The target is S-adenosyl-L-methionine-dependent tRNA 4-demethylwyosine synthase from Methanomicrobiales: MIDLLTREGFSTFLVTNGTRPDVVARCRPFQTYVSLTAPDNETYRKVCRPMEDTWEAIQQSLSLLGSRRSAIRVTLVRGYNDFSPDAYARMIQDSGASFVEVKGYMFLGYSRKRLERGNMPSFAHVKEFAEKIAAACDYEARDENPASRVVCLERIR

The starting design is a 92-residue minibinder: RTFDEDEVLVSQRSSDGSHFLGVMPDEDDPDDILQVVRVIDDTGTELAKFKNMDFVDVDLIYRNGQFYLEAIIYDESEGDNVLRIYRIPLSN

Structure prediction before any mutation:
């Protein structure tokens, strides 16, 4: 699978919620994405409602990103996790990830049972939050897509 | 040739502007509203429908003359998200 995709010019990606640091450690994709959806464990438990106490596992997964081409994907849910940009910035800085994608929650799938359309942030809200994160760590905004409500930050070297 | 912003979650236009696609929930089947994503064109024609997937996020990408749905889906058997990329044909 991976060899075929590489031969045809496709890149391999790992996209993970970060609860399996052992998987992150052993996979060698072209790019690794780890989700970060809370500034602290209390918020993580409220927003993600994990079956187990997985906050430390996520922190371990983040610690693996500096040695590879990687991204942290921050999904903002208006009214739930769109606070404390400096706490996000600290975890992002400590991770050494190559990129950060700050993106708005999409009112899709099973999340529609517990959230509402009003929890989707505007692009302006996403952009403002991304700028606050970048101001608090060594990352700069490099790209944005208003139609997808996403801003991409890149690590300054 | 624009969608109502309240009716689509994301949209994308071809480089020459001749095609405009949007992603929306399936409003025609209320029992499927949590598990269905439709890709439509600006005339309202359904180009693709995806069912029985726990979508976390979607985007439409136009690249090399082709439209793609880039989807992050929670896969219960993996206990994690997976990335899926689907080509969206412009004609049947």
């Amino acid at each position: 699978m991976i060899d075929l995709l590489t031969r045809e010019g496709f890149s391999t990606f790992l996209v993970t919620n970060g609860t399996r640091p052992d998987v992150v450690a052993r996979c060698r994709p072209f790019q690794t994405y780890v989700s970060l959806t809370a500034p602290d464990n209390e918020t993580y438990r409220k927003v993600c409602r994990p079956m187990e106490d997985t906050w430390e596992a996520i922190q371990q997964s983040l610690s693996l990103l500096g040695s590879r081409r990687s991204a942290i994907r921050v999904t903002l849910v208006r009214g739930y996790n769109d606070f404390s940009p400096d706490a996000y910035a600290r975890m992002i800085q400590d991770s050494g990830a190559s990129f950060v994608e700050v993106k708005g929650y999409m009112f899709l799938g099973y999340s529609r049972k517990r959230l509402e359309r009003g929890n989707m942030p505007s692009f302006a809200h996403v952009k403002e939050f991304a700028e606050k994160i970048a101001a608090a760590c060594d990352y700069e905004a490099r790209d944005e897509n208003p139609a997808s409500r996403v801003v991409c930050l890149e690590r300054i070297r | 040739r624009t969608f109502d912003e309240d009716e689509v979650l994301v949209s994308q236009r071809s480089s020459d502007g001749s095609h405009f696609l949007g992603v929306m929930p399936d409003e025609d089947d209320p029992d499927d509203i949590l598990q269905v994503v439709r890709v439509i064109d600006d005339t309202g024609t359904e180009l693709a429908k995806f069912k029985n997937m726990d979508f976390v996020d979607v985007d439409l990408i136009y690249r090399n003359g082709q439209f793609y749905l880039e989807a992050i889906i929670y896969d219960e058997s993996e206990g994690d998200n997976v990335l899926r990329i689907y080509r969206i044909p412009l004609s049947n």

The site on the target includes an N-terminal loop (I2 to T12), the strand after it (F13 to T16), and charged residues on other strands (R73, E101, K103). It also takes in a hydrophobic loop (M106 to G109), the helical residues Y110, R112, K113 and R117, and a polar patch around N145 and S148.

All structures and binding outcomes here are computed predictions, and none comes from an experiment. Each step mutates the best binder so far, called the template. The first template is the starting design, which cannot be placed on the target with confidence.

## Step 1: D6E and D80P

D6E lengthens an acidic side chain in a binder loop, and D80P puts proline in strand 7. Neither aspartate has a known target partner. With these mutations, the complex is predicted to be less stable, and the template stays. No reliable pose emerges to explain why, though proline lacks a backbone NH and often disrupts strands.

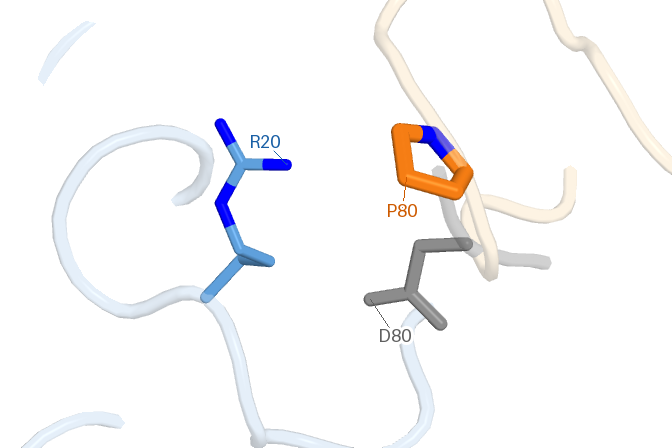
D80P near target R20, with the old binder overlaid on the new pose, the old side chain gray, the new one orange and the target blue. Here and below, any dashes link polar atoms that lie close in one sampled model; only those that persist from model to model count as bonds in the text.

## Step 2: D57F and L83E

D57F trades a charge for an aromatic ring in strand 5, while L83E adds a charge to strand 7. The original contacts are again unknown. The pair leaves the design a weaker predicted binder and is dropped. Its placement remains uncertain, so no contact accounts for the loss.

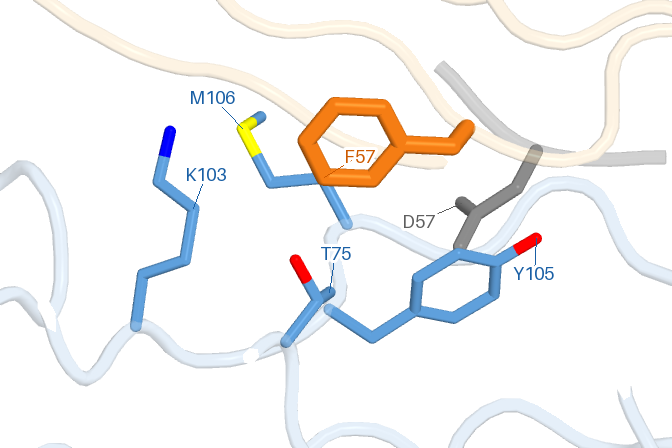
D57F in an overlay with target T75, K103, Y105 and M106.

## Step 3: P25F and D80Q

P25F replaces a proline in strand 2 with an aromatic residue, and D80Q removes a charge from strand 7, both at positions with no assigned contacts. If you make these mutations, predicted binding goes down. There is still no dependable pose to interpret, and neither is kept.

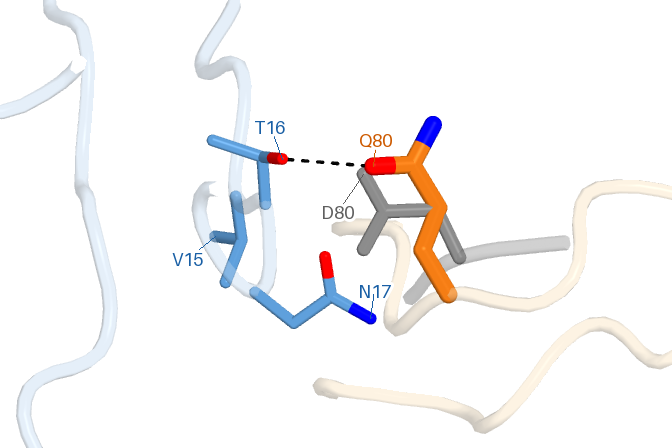
D80Q beside target V15, T16 and N17.

## Step 4: I33Q and L83F

In the still unplaced template, I33Q makes a loop residue polar and L83F enlarges a hydrophobic side chain in strand 7. Assuming the binder acquires both, the complex is expected to be less stable. The variant also lacks a clear pose, leaving the cause open, and it is set aside.

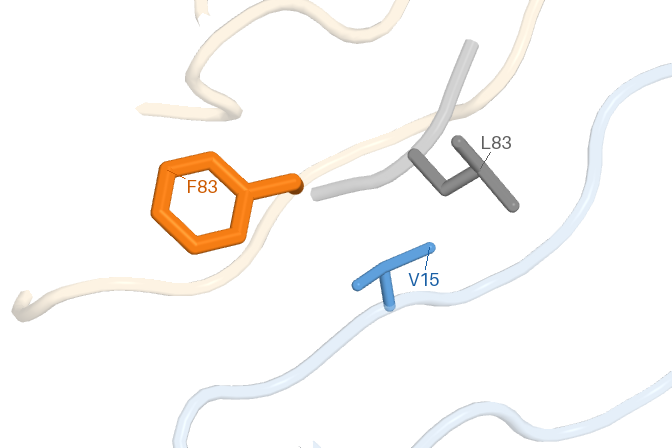
L83F in an overlay with target V15.

## Step 5: I33Y and L34W

Two neighboring aliphatic residues in a binder loop, neither with established contacts, become large aromatics. I33Y and L34W leave the design about an equally good binder in the prediction. The added surface does not settle it onto the target, and the starting design remains the template.

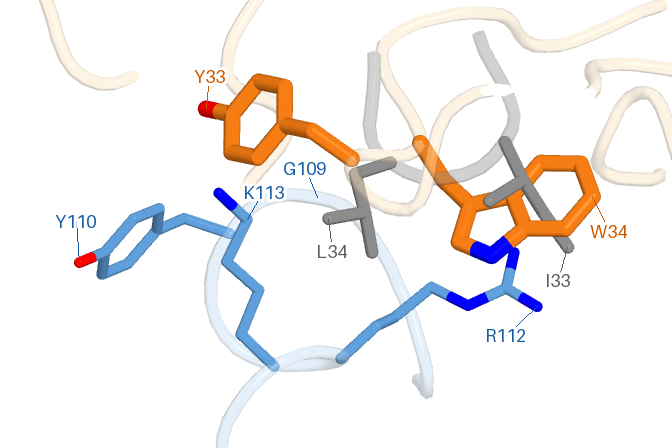
I33Y and L34W with target G109, Y110, R112 and K113.

## Step 6: I33Q and Q35R

I33Q returns, now with Q35R, which adds a positive charge to strand 3. Neither old residue has a known partner. If you make this pair, predicted binding goes up, and the variant becomes the template.

The binder now has a pose whose contacts can be read, yet neither Q33 nor R35 touches the target consistently. The benefit may be indirect, perhaps through local conformation, and cannot be assigned to either mutation alone.

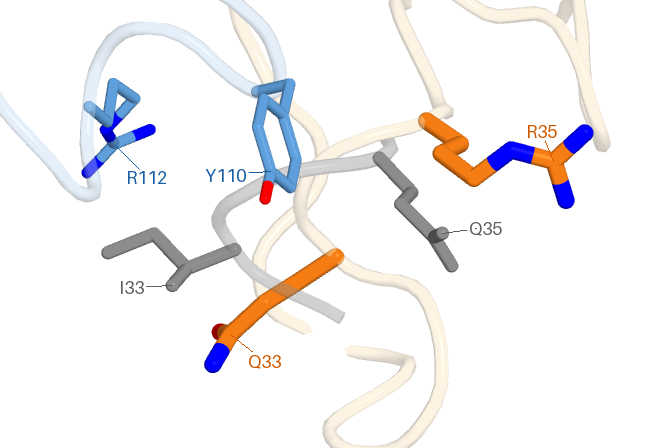
I33Q and Q35R with target Y110 and R112.

## Step 7: D57L and N81M

Binder D57 forms salt bridges with target R73 and K103, while binder N81 shares a backbone hydrogen bond with target V15. Once D57L and N81M make both hydrophobic, the modelled complex is far less stable, and the template stands.

The variant has no reliable pose. A plausible cause is that leucine leaves two basic target residues without their acidic partner, though N81M may contribute.

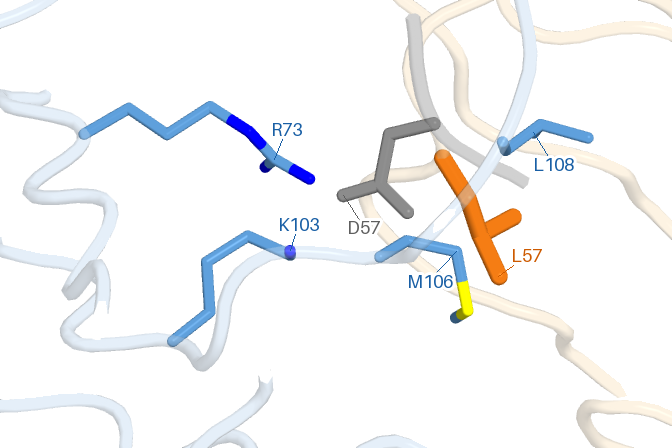
D57L overlaid on the template's pose, with target R73, K103, M106 and L108.

## Step 8: V10M and V82E

Binder V10, in strand 1, rests against target S148, and V82, in strand 7, grazes target T12, F13 and V15. V10M and V82E leave the design a much weaker predicted binder, so both are discarded.

Its position becomes uncertain. Methionine may be too long for the space, or glutamate may put an unpaired charge where binder and target strands meet.

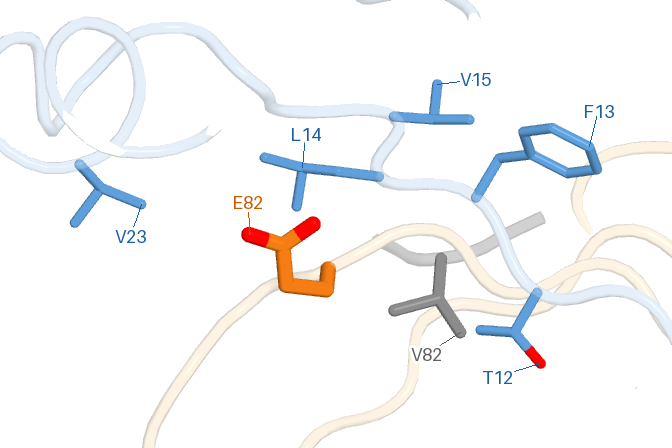
V82E overlaid on the template's pose, near target T12, F13, L14 and V15.

## Step 9: D57M and I85L

D57M removes the binder's charge facing target R73 and K103. I85L alters a strand 7 residue whose backbone bonds to that of target S11. If you make both, predicted binding drops sharply, and the template is unchanged.

The pose again dissolves. Two hydrophobic replacements of D57 now accompany large losses, suggesting that its charge matters, although neither is tested alone.

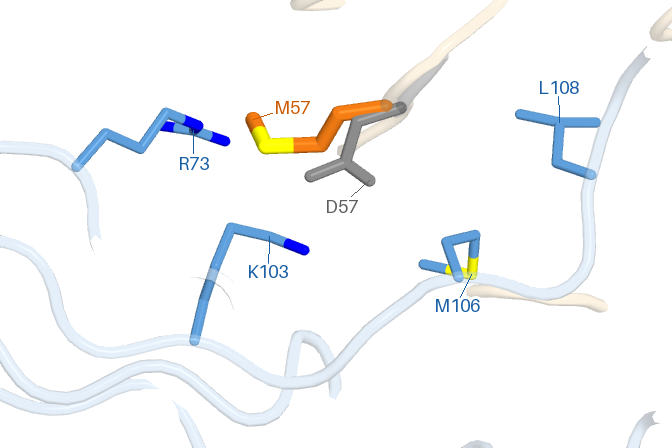
D57M overlaid on the template's pose, near target R73 and K103.

## Step 10: P25E and L34Q

Binder P25 brushes target R112, while the loop residue L34 lies against target G109, R112 and K113. Assuming the binder acquires P25E and L34Q, the complex is predicted to be less stable, so neither carries forward.

Glutamate near arginine might offer a salt bridge, but no trustworthy pose supports one. Losing the leucine's packing or the proline's rigidity could explain the decline.

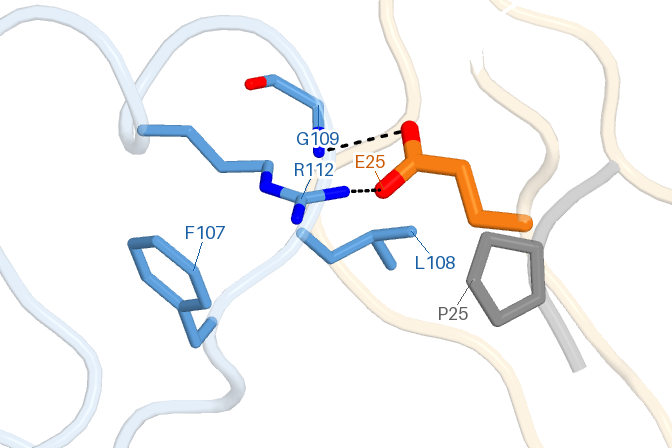
P25E with target F107, L108, G109 and R112.

## Step 11: V56F and I85L

Binder V56, in strand 5, lightly touches target M106 and L108, and binder I85 has its backbone bond to target S11. V56F and I85L leave the design a far weaker binder by prediction, and both are dropped.

No clear pose survives. Phenylalanine may crowd the target loop, but I85L also appears in step 9 and could itself be costly, since leucine favors strands less than isoleucine does.

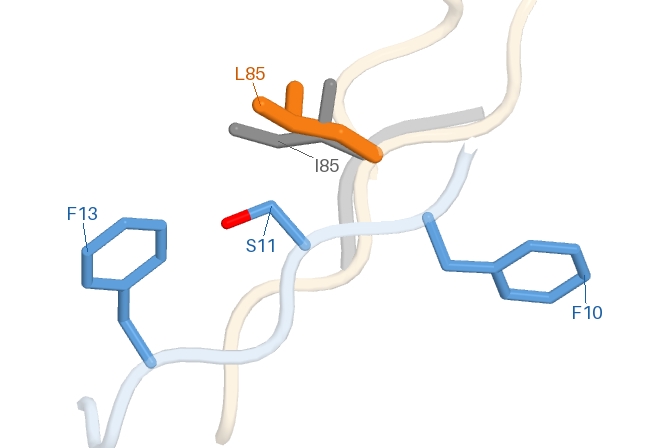
I85L overlaid on the template's pose, with target F10, S11 and F13.

## Step 12: P25E and D80Q

P25E, next to target R112, now comes with D80Q. Binder D80 sits against target T16 and hydrogen-bonds to it and to the backbone of N17. If you make these mutations, computed binding falls steeply, and the template stays.

The variant cannot be placed reliably. The loss exceeds that in step 10, which shares P25E, so D80Q appears costlier than L34Q here, perhaps because those hydrogen bonds need the shorter, charged aspartate.

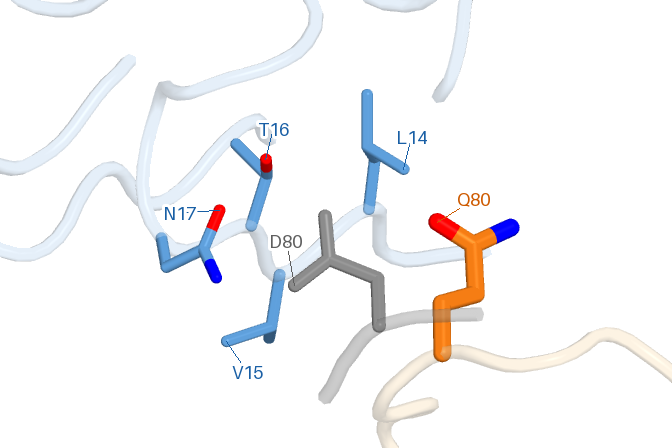
D80Q with target L14, V15, T16 and N17.

## Step 13: L21A and Q33I

L21A trims a side chain in strand 2, and Q33I restores the original loop isoleucine. Neither old residue has a consistent target contact. With both mutations, the complex is expected to be more stable, and this becomes the template.

A21 and I33 make no steady contact either. Elsewhere, binder D80 gains packing against target L14, while binder D57 loses its packing against target K103. A small adjustment within the binder may be responsible, but the contacts do not settle it.

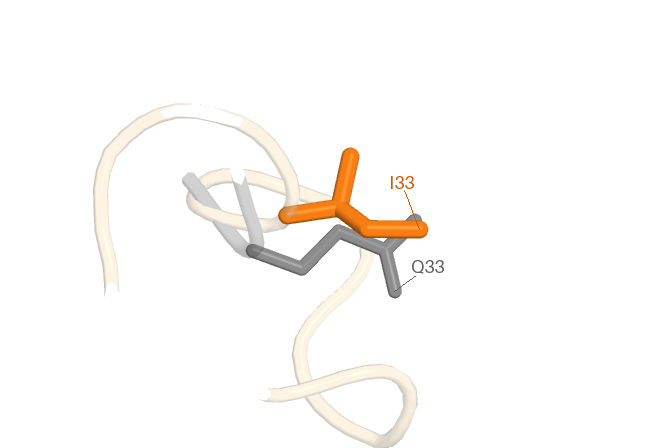
Q33I, with no target residue near enough to draw.

## Step 14: L9I and R63N

Binder L9, in strand 1, nestles against target F107 and L108, and R63, in strand 5, forms a salt bridge with target D3. L9I and R63N leave the design a much weaker predicted binder and are not kept.

Confidence in the pose is lost. Isoleucine branches closer to the backbone and may fit the hydrophobic loop poorly, while asparagine cannot maintain a salt bridge. Either could be the cause.

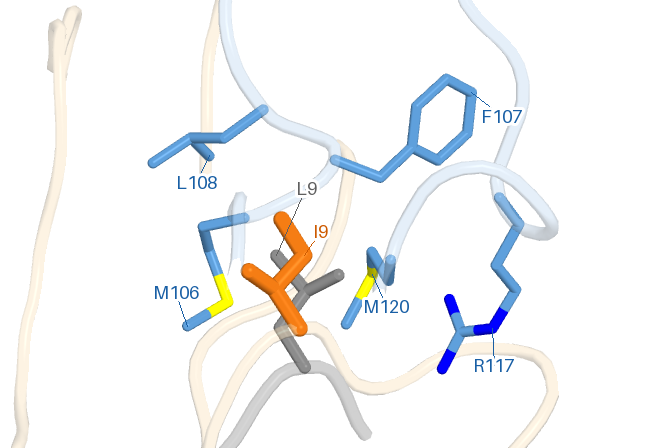
L9I overlaid on the template's pose, near target M106, F107, L108, R117 and M120.

## Step 15: D54N and V56Y

The binder's loop residue D54 just reaches target Y110, and V56 skims target M106 and L108. If you make D54N and V56Y, predicted binding goes down a long way, so the template holds.

The new contacts are unresolved. Both aromatics tried at position 56 accompany large losses, hinting that a light contact need not mean spare room, although each comes with a second mutation.

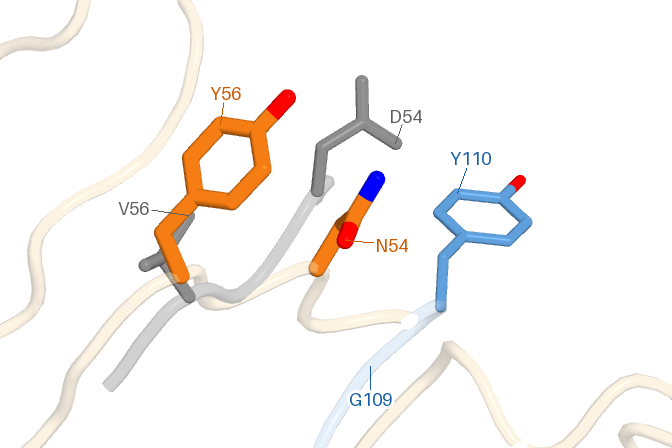
D54N and V56Y overlaid on the template's pose, with target G109 and Y110.

## Step 16: R35E and E70K

Both mutations reverse a charge. In the current template, R35 leans on target Y110, while E70, in strand 6, has no steady partner. Assuming the binder acquires R35E and E70K, the modelled complex is far more stable, and both enter the template.

Binder E35 forms a salt bridge with target R112, hydrogen-bonds to the backbone of G109 and packs against L108. Binder K70 forms a salt bridge with target E101. The pose also shifts, adding hydrogen bonds from binder E5, Q12 and D31 to target R117, N145 and K113, respectively. Binder E27 gives up its salt bridge to target R112, and binder L34 its packing against target G109 and Y110.

Better charge matching at two separate places is the likely reason, though their shares cannot be separated. Since arginine at 35 is part of the gain in step 6, the advantage of glutamate may depend on this shifted pose.

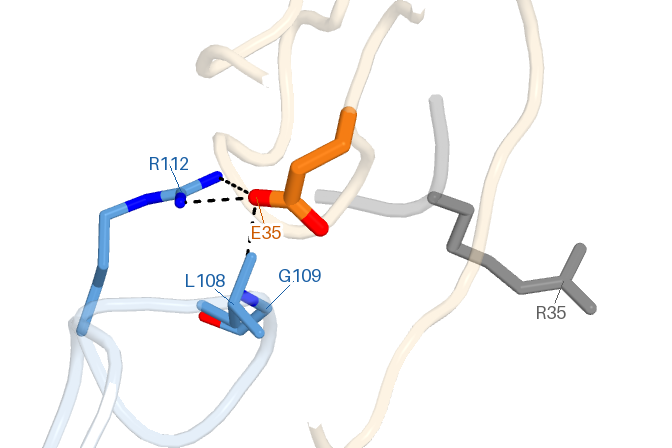
R35E with target L108, G109 and R112, the old binder overlaid on the new pose.

## Step 17: F50L and M53E

Binder F50, in strand 4, covers target L4 and L5, and the loop residue M53 meets target I2 and L5. F50L and M53E leave the design a far weaker predicted binder, and the template is retained.

L50 reaches only target L5, and E53 has no lasting contact. Binder E5 also loses its hydrogen bond to target R117, and binder D32 its packing against target R112. A smaller side chain and a charged one probably cover the target's hydrophobic N-terminus poorly.

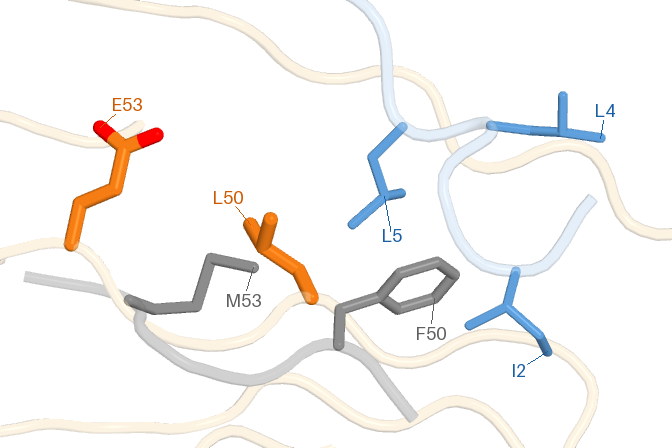
F50L and M53E with target I2, L4 and L5.

## Step 18: L9R and L83D

Binder L9 packs against target F107 and L108. Binder L83 pairs its backbone with target F13 and packs against F13 and Y33. If you make L9R and L83D, predicted binding goes down sharply, and neither is adopted.

The binder no longer has a definite placement. Both mutations bring charge to hydrophobic surfaces, where shedding water is likely to be costly.

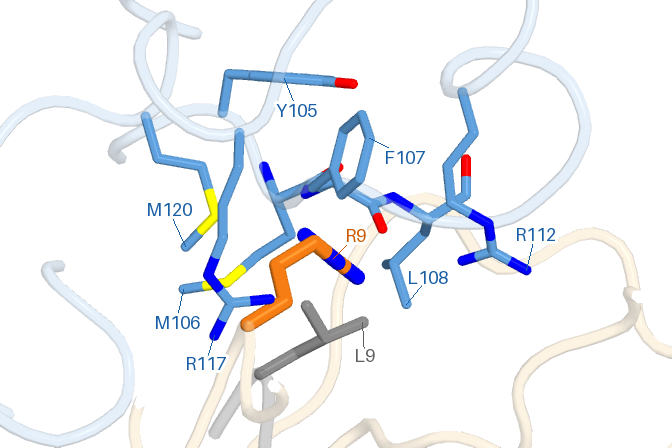
L9R overlaid on the template's pose, near target F107, L108, R112 and R117.

## What the target favors

The best design is the template from step 16: RTFDEDEVLVSQRSSDGSHFAGVMPDEDDPDDILEVVRVIDDTGTELAKFKNMDFVDVDLIYRNGQFYLKAIIYDESEGDNVLRIYRIPLSN

It differs from the start by L21A, Q35E and E70K, has a confidently modelled interface, and is predicted to bind far better.

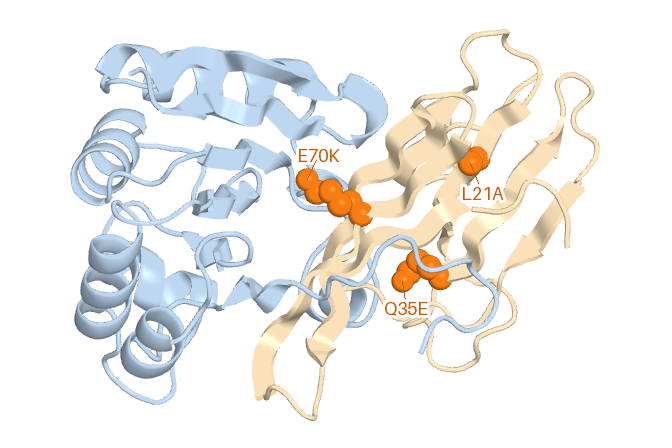
The whole final complex, with the target pale blue, the binder pale orange and side chains that differ from the start as orange spheres.

The predictions favor a binder that lays a strand along the target's N-terminal segment. Binder N81, L83, I85 and R87 pair their backbones with target V15, F13, E8 and T6, respectively, and an aspartate at 80 hydrogen-bonds to target T16.

They also favor matched charges: acids at binder 32 and 35 for target R112, an acid at 57 for target R73 and K103, and lysine at 70 for target E101. Hydrophobic patches call for hydrophobic partners: leucine at 9 for target F107 and L108, leucine at 83 for target F13 and Y33, and binder F50 and M53 for target I2, L4 and L5.

Because the mutations come in pairs, warnings about single positions are inferences. With that caution, the predictions favor avoiding hydrophobic residues at binder 57, aromatics at 56, replacements of D80 or I85, and charges at 9, 53, 82 and 83.